# Nanobody variants against an Acidiferrobacter hemerythrin

The target is the hemerythrin HHE cation-binding protein from Acidiferrobacter, and the binder is a 118-residue nanobody.

Target sequence: MSSFLAAQHRELDQLMEDADNACGTPQGAAAFARFREAMEHHLEIEERVLFPEFAQRTGPGGPLVVMRQEHDAIRGLLASGQDGQGAACRALFDTMTVLVSQHHLKEENVLYPMSDTLLADCAEGLLAAMREATVVHE

Starting design: EVQLVESGGGLVQPGGSLTLSCAASGFNPGTVGMAWYRQAPGKKRELVAGVSTDGGTDYMDSVKGRFTISRDNAKNSVYLQMNSLRAEDTAVYYCAAEFSLDESPFYWGQGTLVTVSS

Structure prediction before any mutation:
């Protein structure tokens, strides 16, 4: 599971860099849209497939409190975007890069290793569901 | 197994010393902040000491100079050296993992009892 989700993070990192570099160019709106769609879908996969099973194993509290807060913050930034146009595009990606990079590190260093340990007994089924959700979107 | 396991608690006389240990498994404790909290009967749980990922430390005022937090990333362990113990240090001590000092811990150990008494 952690390898699959970390690979999605690498794809998102590239899409984010592409959108940042396209700020103020004719390609900016399309680059931002690709990044927004991929990020929103990645967050939905985690929230729909991973988080419910993780929460059943950890009980009240745990890292999901922080992960959900950061998902909300990421969505807020995505909603405030101006289609990769205008002077605010660079400032948006300055904030987005920090938030997303730190969020991905927390997931890769904590949430995903914990998930591999806690959810080993259902890992094949969860991975299949995540792969199916990815294919359906694309 | 995902665990934070405390050890080293016990009964000690005033002025004595104890070393608490916390062994982490199921995640890499070197990638997060680690902290010791304590809770005396009828009191709120309070932060005692914390160590950040870059090695910065923070202590509550009443333990500064007496307690030292450290980590050993090779052993996935965090320690609290407690010297010059006082009766008011009597509490259950909890190891905790947190993403930052300003956030609530995302994971807790079961606790180890420290009793400082004659």
């Amino acid at each position: 599971m952690s390898s699959f989700l970390a690979a999605q993070h690498r794809e998102l990192d590239q899409l984010m860099e592409d959108a940042d570099n396209a700020c103020g160019t004719p390609q900016g709106a399309a680059a931002f849209a690709r990044f927004r769609e991929a990020m929103e879908h990645h967050l939905e996969i985690e929230e729909r497939v991973l988080f419910p099973e993780f929460a059943q194993r950890t009980g009240p509290g745990g890292p999901l409190v922080v992960m959900r807060q950061e998902h909300d913050a990421i969505r807020g930034l995505l909603a405030s975007g101006q289609d990769g146009q205008g002077a605010a595009c660079r400032a948006l990606f300055d904030t987005m890069t920090v938030l997303v990079s730190q969020h991905h590190l927390k997931e890769e260093n904590v949430l995903y290793p914990m998930s591999d340990t806690l959810l080993a007994d259902c890992a094949e089924g969860l991975l299949a569901a995540m792969r199916e959700a990815t294919v359906v979107h694309e | 197994e995902v665990q934070l396991v405390e050890s080293g608690g016990g009964l000690v006389q005033p002025g004595g010393s104890l070393t608490l240990s916390c062994a982490a498994s199921g995640f890499n404790p070197g990638t997060v902040g680690m902290a010791w909290y304590r809770q005396a009967p009828g009191k709120k749980r309070e932060l005692v000491a914390g160590v950040s990922t870059d090695g910065g430390t923070d202590y509550m005022d009443s333990v500064k100079g007496r307690f030292t937090i450290s980590r050993d990333n090779a052993k996935n362990s965090v320690y609290l050296q407690m010297n010059s113990l006082r009766a008011e240090d009597t509490a259950v001590y909890y190891c905790a993992a947190e993403f930052s000092l300003d956030e609530s811990p995302f994971y807790w150990g079961q606790g180890t009892l420290v009793t400082v008494s004659s």

All structures and binding outcomes here come from computation, not from experiment. Numbering runs sequentially along each chain rather than by an antibody scheme.

The starting design sits on a mostly helical surface. In its CDR3 loop, F99 lies against target P63, V66, M67, K106 and V110, F106 against target G62, P63 and V110, and Y107 against target M114. Binder E103 meets target V66, near the similarly charged E70. In CDR1, F27 touches target M114 and T31 touches target N109, while framework V2 rests on target M114, T117 and L118.

Each candidate mutates the working design, meaning the best binder so far, and is compared with it.

1. Problem: How does G33A+Y107L fare? Solution: It scores far above the start and becomes the working design. CDR1 position 33 has no stable target contact before or after. Binder L107 gives up the tyrosine's contact with target M114, and binder F27 loses its packing there too. The contacts do not explain the gain.

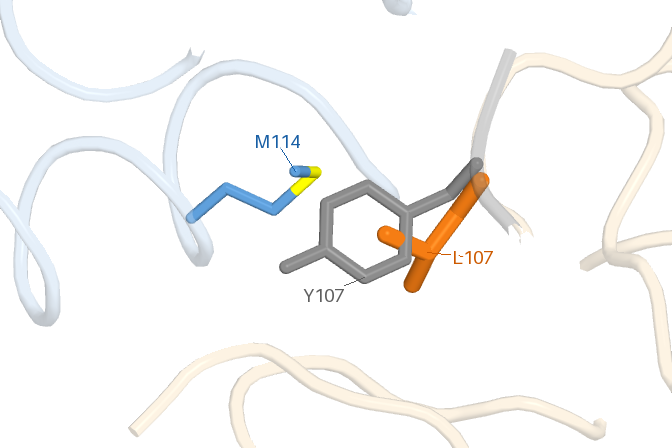
Y107L beside target M114, with the old side chain gray, the new one orange and the target blue. Each close-up shows one of several predicted models, with close polar atoms joined by dashes; a bond that most other predictions lack is treated as absent in the text.

2. Problem: What is the effect of G26L+F106V? Solution: The predicted effect is strongly negative. CDR1 G26 had grazed target P113, M114 and T117, and binder F106 had covered target G62, P63 and V110. The candidate cannot be placed reliably, perhaps because leucine crowds the loop or valine underfills the ring's space.

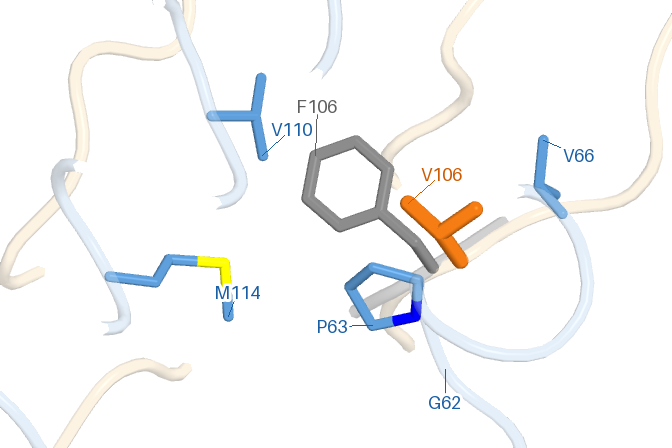
F106V with target G62, P63, V66, V110 and M114.

3. Problem: How does T53A+F106K compare? Solution: It scores far below the working design, with no dependable binding mode. CDR2 T53 had no lasting target contact, so suspicion falls on putting charged lysine against nonpolar target P63 and V110, although that mutation is not isolated.

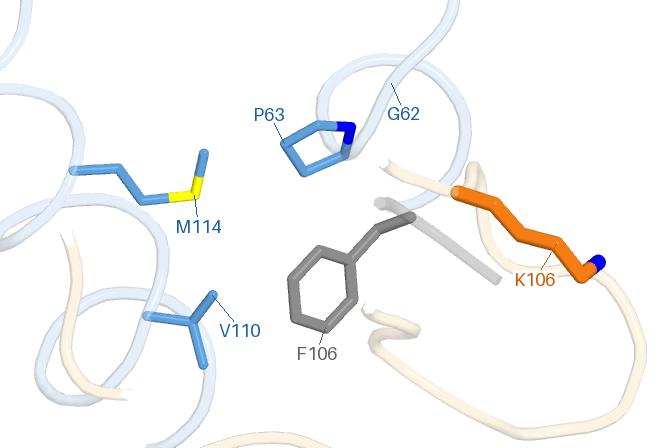
F106K with target G62, P63, V110 and M114.

4. Problem: What follows from G26M+T31Q? Solution: The modelled interface deteriorates sharply. Binder M26 settles against target T117 as binder V2 loses that contact, and Q31 touches target N109 as threonine did. Methionine may be displacing an existing interaction.

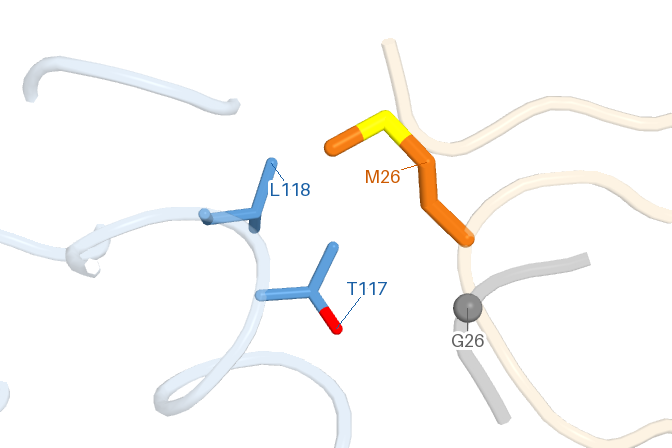
G26M with target T117 and L118.

5. Problem: How does T31N+F106L fare? Solution: It scores below the working design. Binder N31 adds a hydrogen bond to the backbone of target N109, and L106 trades target G62 for M114. The binder's G26 backbone bonds to target T117, while its F27 and V32 gain target M114 and V110, respectively. These added contacts leave the decline unexplained.

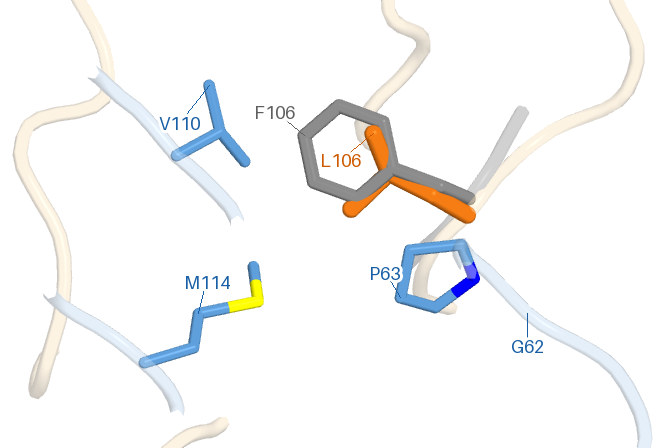
F106L with target G62, P63, V110 and M114.

6. Problem: What is the effect of P29F+F106W? Solution: The modelled interface improves, and both mutations carry forward. Binder W106 keeps the phenylalanine's contacts and reaches target M114. CDR1 position 29 still has no stable contact, but nearby G26 and N28 form backbone-to-backbone hydrogen bonds with target M114 and N109, respectively, and N28 also bonds to N109 through a side chain. The broader ring, a reshaped CDR1 or both may help.

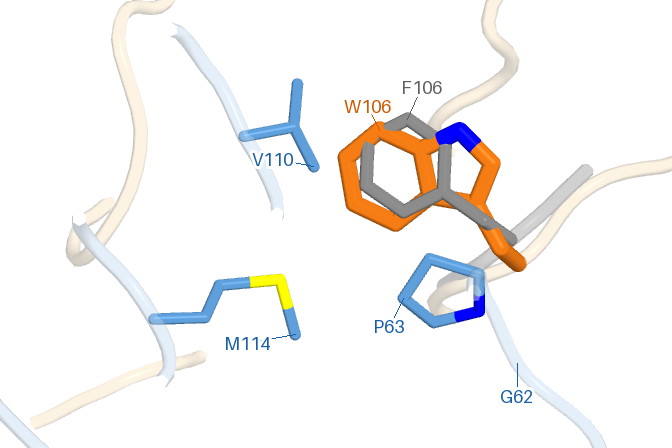
F106W with target G62, P63, V110 and M114.

7. Problem: How does G26E+F27L compare? Solution: The pair is predicted to be damaging. Binder E26 touches target T117 but lacks glycine's backbone bond to M114. Binder L27 and V32 pack more firmly against target M114 and V110, yet N28 loses its bonds to target N109 and V2 leaves target T117. The new packing apparently cannot replace what is lost.

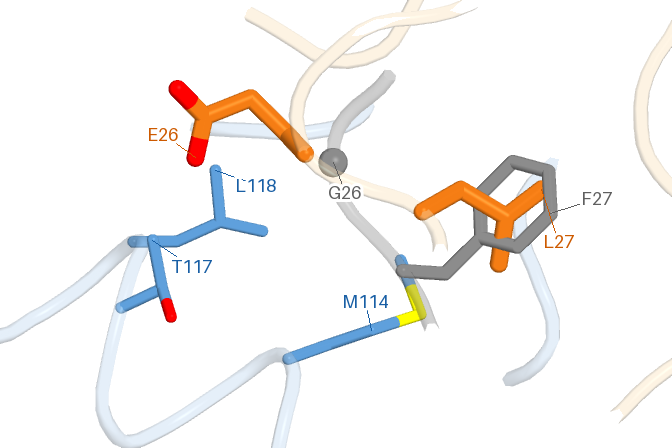
G26E+F27L with target M114, T117 and L118, the old binder laid onto the new pose.

8. Problem: What follows from N28F+T31F? Solution: The predicted effect is negative. Binder F28 adds contact with target P113, and F31 extends beyond target N109 to L105 and K106. Position 28 keeps its backbone bond to target N109 but loses the side-chain bond, which may matter more than extra nonpolar surface.

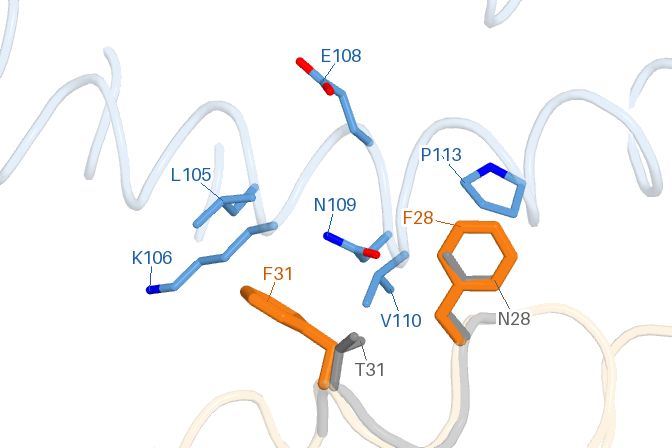
N28F+T31F with target L105, K106, E108, N109, V110 and P113.

9. Problem: How does G26E+T31P fare? Solution: It scores below the working design. Binder position 26 exchanges its backbone bond to target M114 for a hydrogen bond to T117, and P31 adds target L105 and K106. Binder E103 loses the salt bridge it makes to target K106 in the working design. Either lost interaction could be responsible.

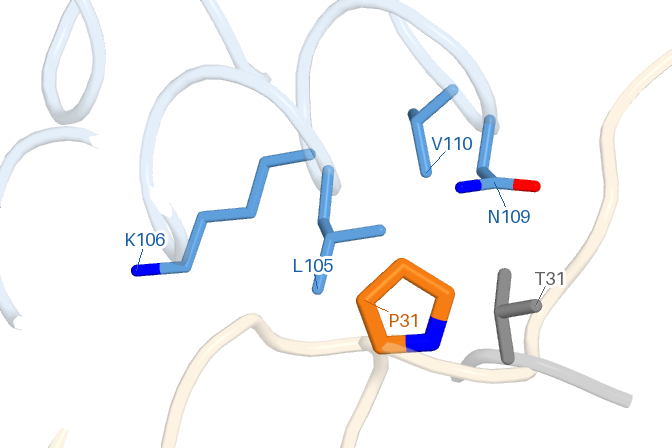
T31P with target L105, K106, N109 and V110.

10. Problem: What is the effect of N28S+V32W? Solution: It is predicted to be severely damaging, and no reliable complex emerges. Serine may be too short to reproduce asparagine's bonding to target N109. Binder V32 had only brushed target V110, and tryptophan may not fit there.

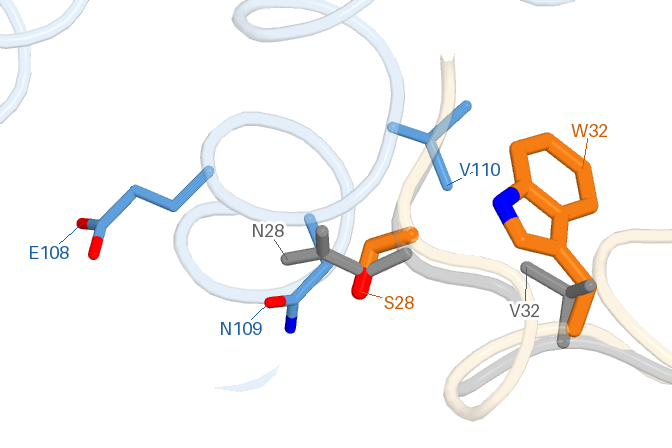
N28S+V32W laid onto the earlier design's pose, with target E108, N109 and V110.

11. Problem: How does T31L+E103D compare? Solution: The modelled interface deteriorates greatly. Binder L31 still touches target N109, but D103 loses the salt bridge to target K106, and G26 loses its bond to target M114. Aspartate keeps the charge but, being a carbon shorter, probably lacks the reach.

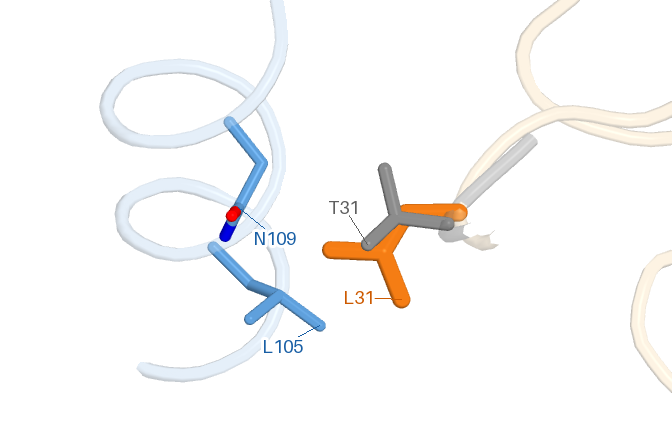
T31L with target L105 and N109.

12. Problem: What follows from N28D+F99P? Solution: The candidate scores far below the working design, and its placement is uncertain. Binder N28 had bonded to target N109, while F99 had spanned target P63, V66, M67, K106 and V110. Proline probably cannot fill that space and may distort CDR3.

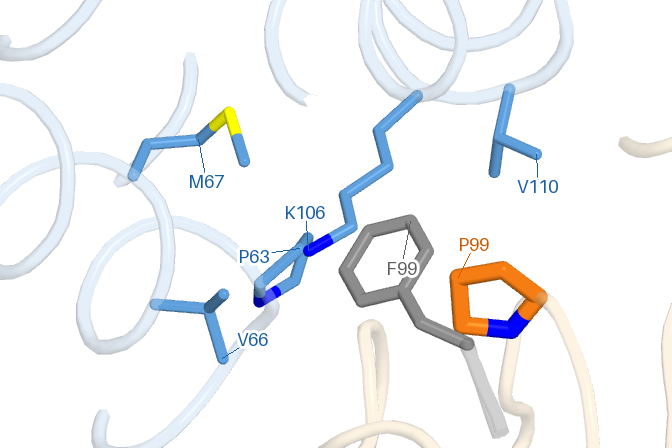
F99P with target P63, V66, M67, K106 and V110.

13. Problem: How does N28Q+F99Y fare? Solution: The predicted effect is strongly negative, leaving no trustworthy pose. Glutamine lengthens the side chain facing target N109, and tyrosine brings a hydroxyl to the largely nonpolar patch around target V66 and M67. Either small change could spoil a close fit.

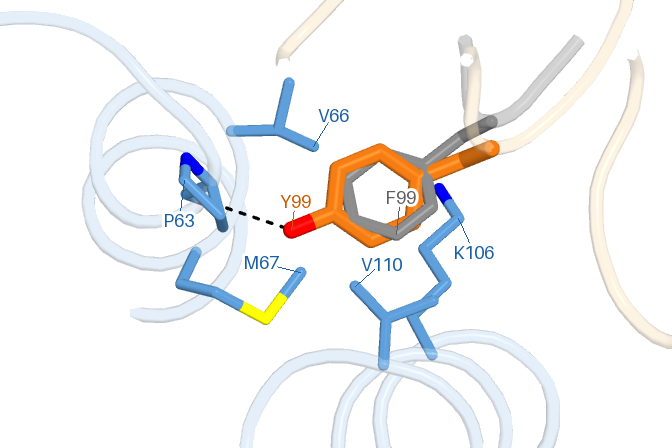
F99Y with target P63, V66, M67, K106 and V110.

14. Problem: What is the effect of N28D+T31F? Solution: The modelled interface deteriorates. Binder F31 again adds target L105 and K106, but D28 keeps only the backbone bond among the hydrogen bonds to target N109, and G26 loses its bond to target M114. As in candidate 8, bulk seems a poor substitute for hydrogen bonding.

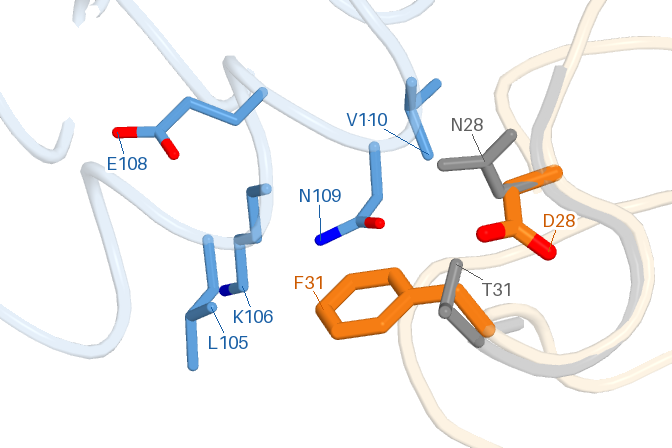
N28D+T31F with target L105, K106, E108, N109 and V110.

15. Problem: How does N28D+E103Q compare? Solution: It scores far below the working design. CDR1 loses the same hydrogen bonds as in candidate 14, and neutral Q103 merely skims target V66, E70 and K106. Losing the salt bridge plausibly accounts for the steeper fall.

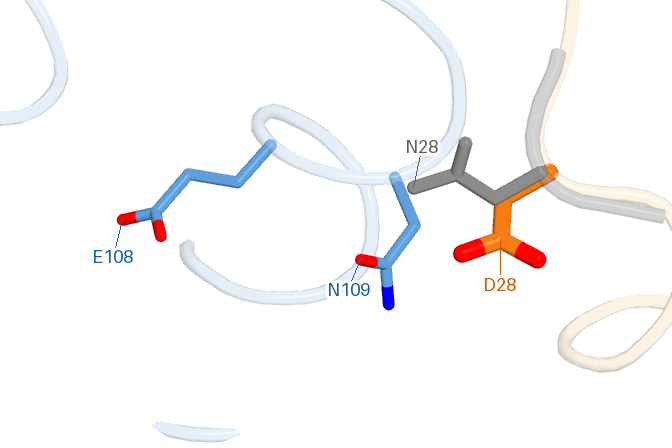
N28D with target E108 and N109.

16. Problem: What follows from S104P+W106F? Solution: The pair is predicted to be highly advantageous and enters the working design. In CDR3, P104 rests on target V66, where serine had no stable contact, and F106 retains tryptophan's contacts with target G62, P63, V110 and M114. Proline may add nonpolar packing and stiffen the loop, though its contribution is not isolated.

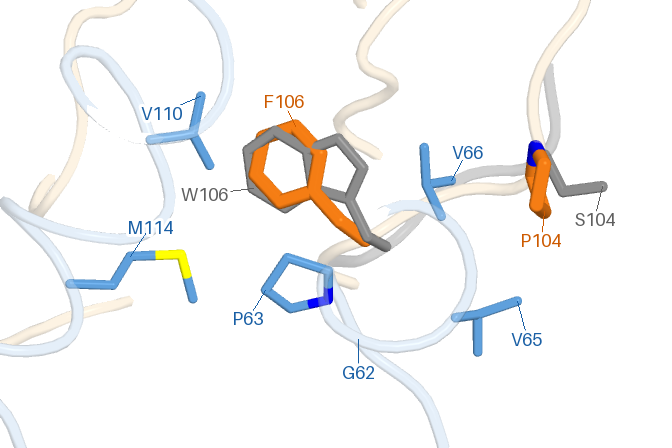
S104P+W106F with target G62, P63, V65, V66, V110 and M114.

17. Problem: How does T31L+F99I fare? Solution: It scores far below the working design and cannot be positioned with confidence. Binder T31 had touched target N109, and F99 had lain between the helices bearing target V66 and V110. Branched isoleucine probably cannot mimic the flat ring, though L31 may contribute.

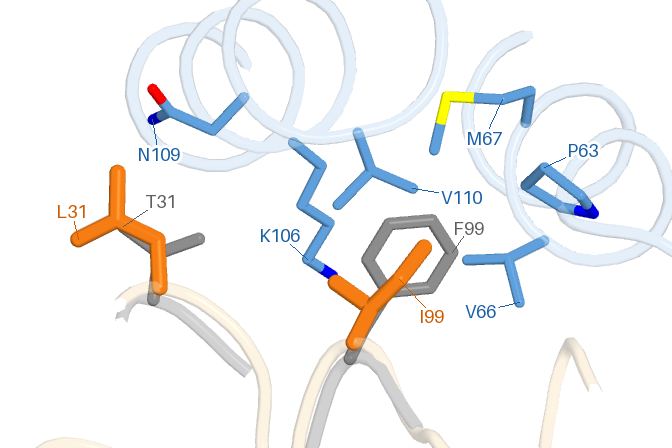
T31L+F99I with target P63, V66, M67, K106, N109 and V110.

18. Problem: What is the effect of E103D+P104R? Solution: The predicted effect is negative. Binder D103 only grazes target K106, losing the salt bridge, and R104 meets target V65 instead of V66. Shorter reach and the loss of proline's packing may both count.

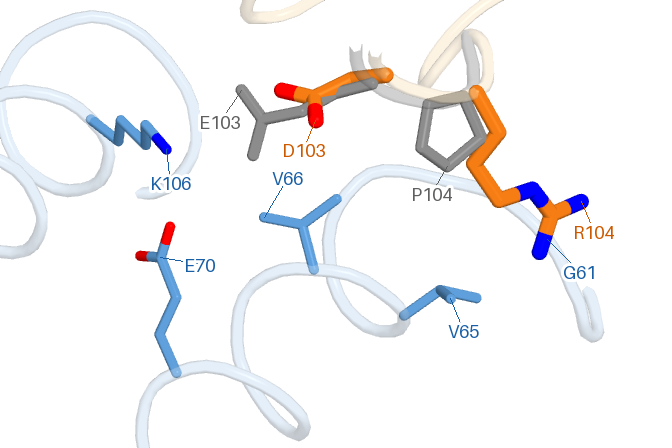
E103D+P104R with target G61, V65, V66, E70 and K106.

The best design overall is candidate 16, which scores far above the start and has a confidently predicted interface. It carries P29F+G33A+S104P+Y107L, with position 106 back to phenylalanine.

Final design: EVQLVESGGGLVQPGGSLTLSCAASGFNFGTVAMAWYRQAPGKKRELVAGVSTDGGTDYMDSVKGRFTISRDNAKNSVYLQMNSLRAEDTAVYYCAAEFSLDEPPFLWGQGTLVTVSS

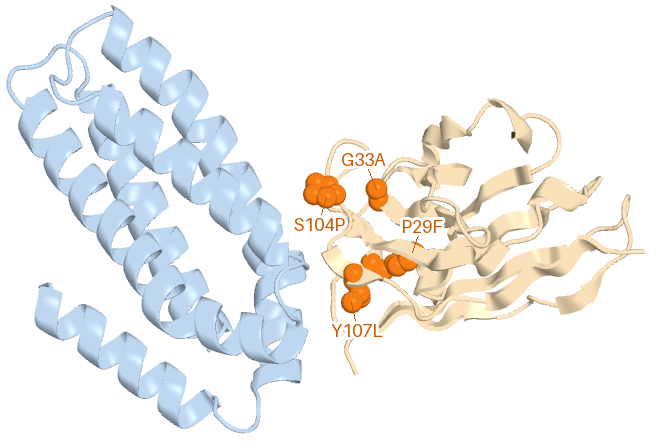
The whole final complex, target pale blue and binder pale orange, with side chains that differ from the start as orange spheres.

Against this target, the predictions favor an aromatic CDR3 core: phenylalanine at binder 99 against target P63, V66, M67, K106 and V110, and phenylalanine or tryptophan at binder 106 over target G62, P63, V110 and M114. Alongside it, they favor proline at 104 against target V66 and glutamate at 103, long enough to reach target K106. In CDR1, they favor G26 and N28 hydrogen-bonded to target M114 and N109, with T31 also on target N109 and F27 on target V110. Framework V2 covers target M114, T117 and L118.

Because the mutations come in pairs, advice on single positions is inferred. With that caution, the predictions argue against replacing binder N28, T31 or F99, adding a large side chain at 26 or 32, shortening or neutralizing E103, or removing the aromatic ring at 106. They also disfavor extra packing gained at the cost of the CDR1 hydrogen bonds or the salt bridge.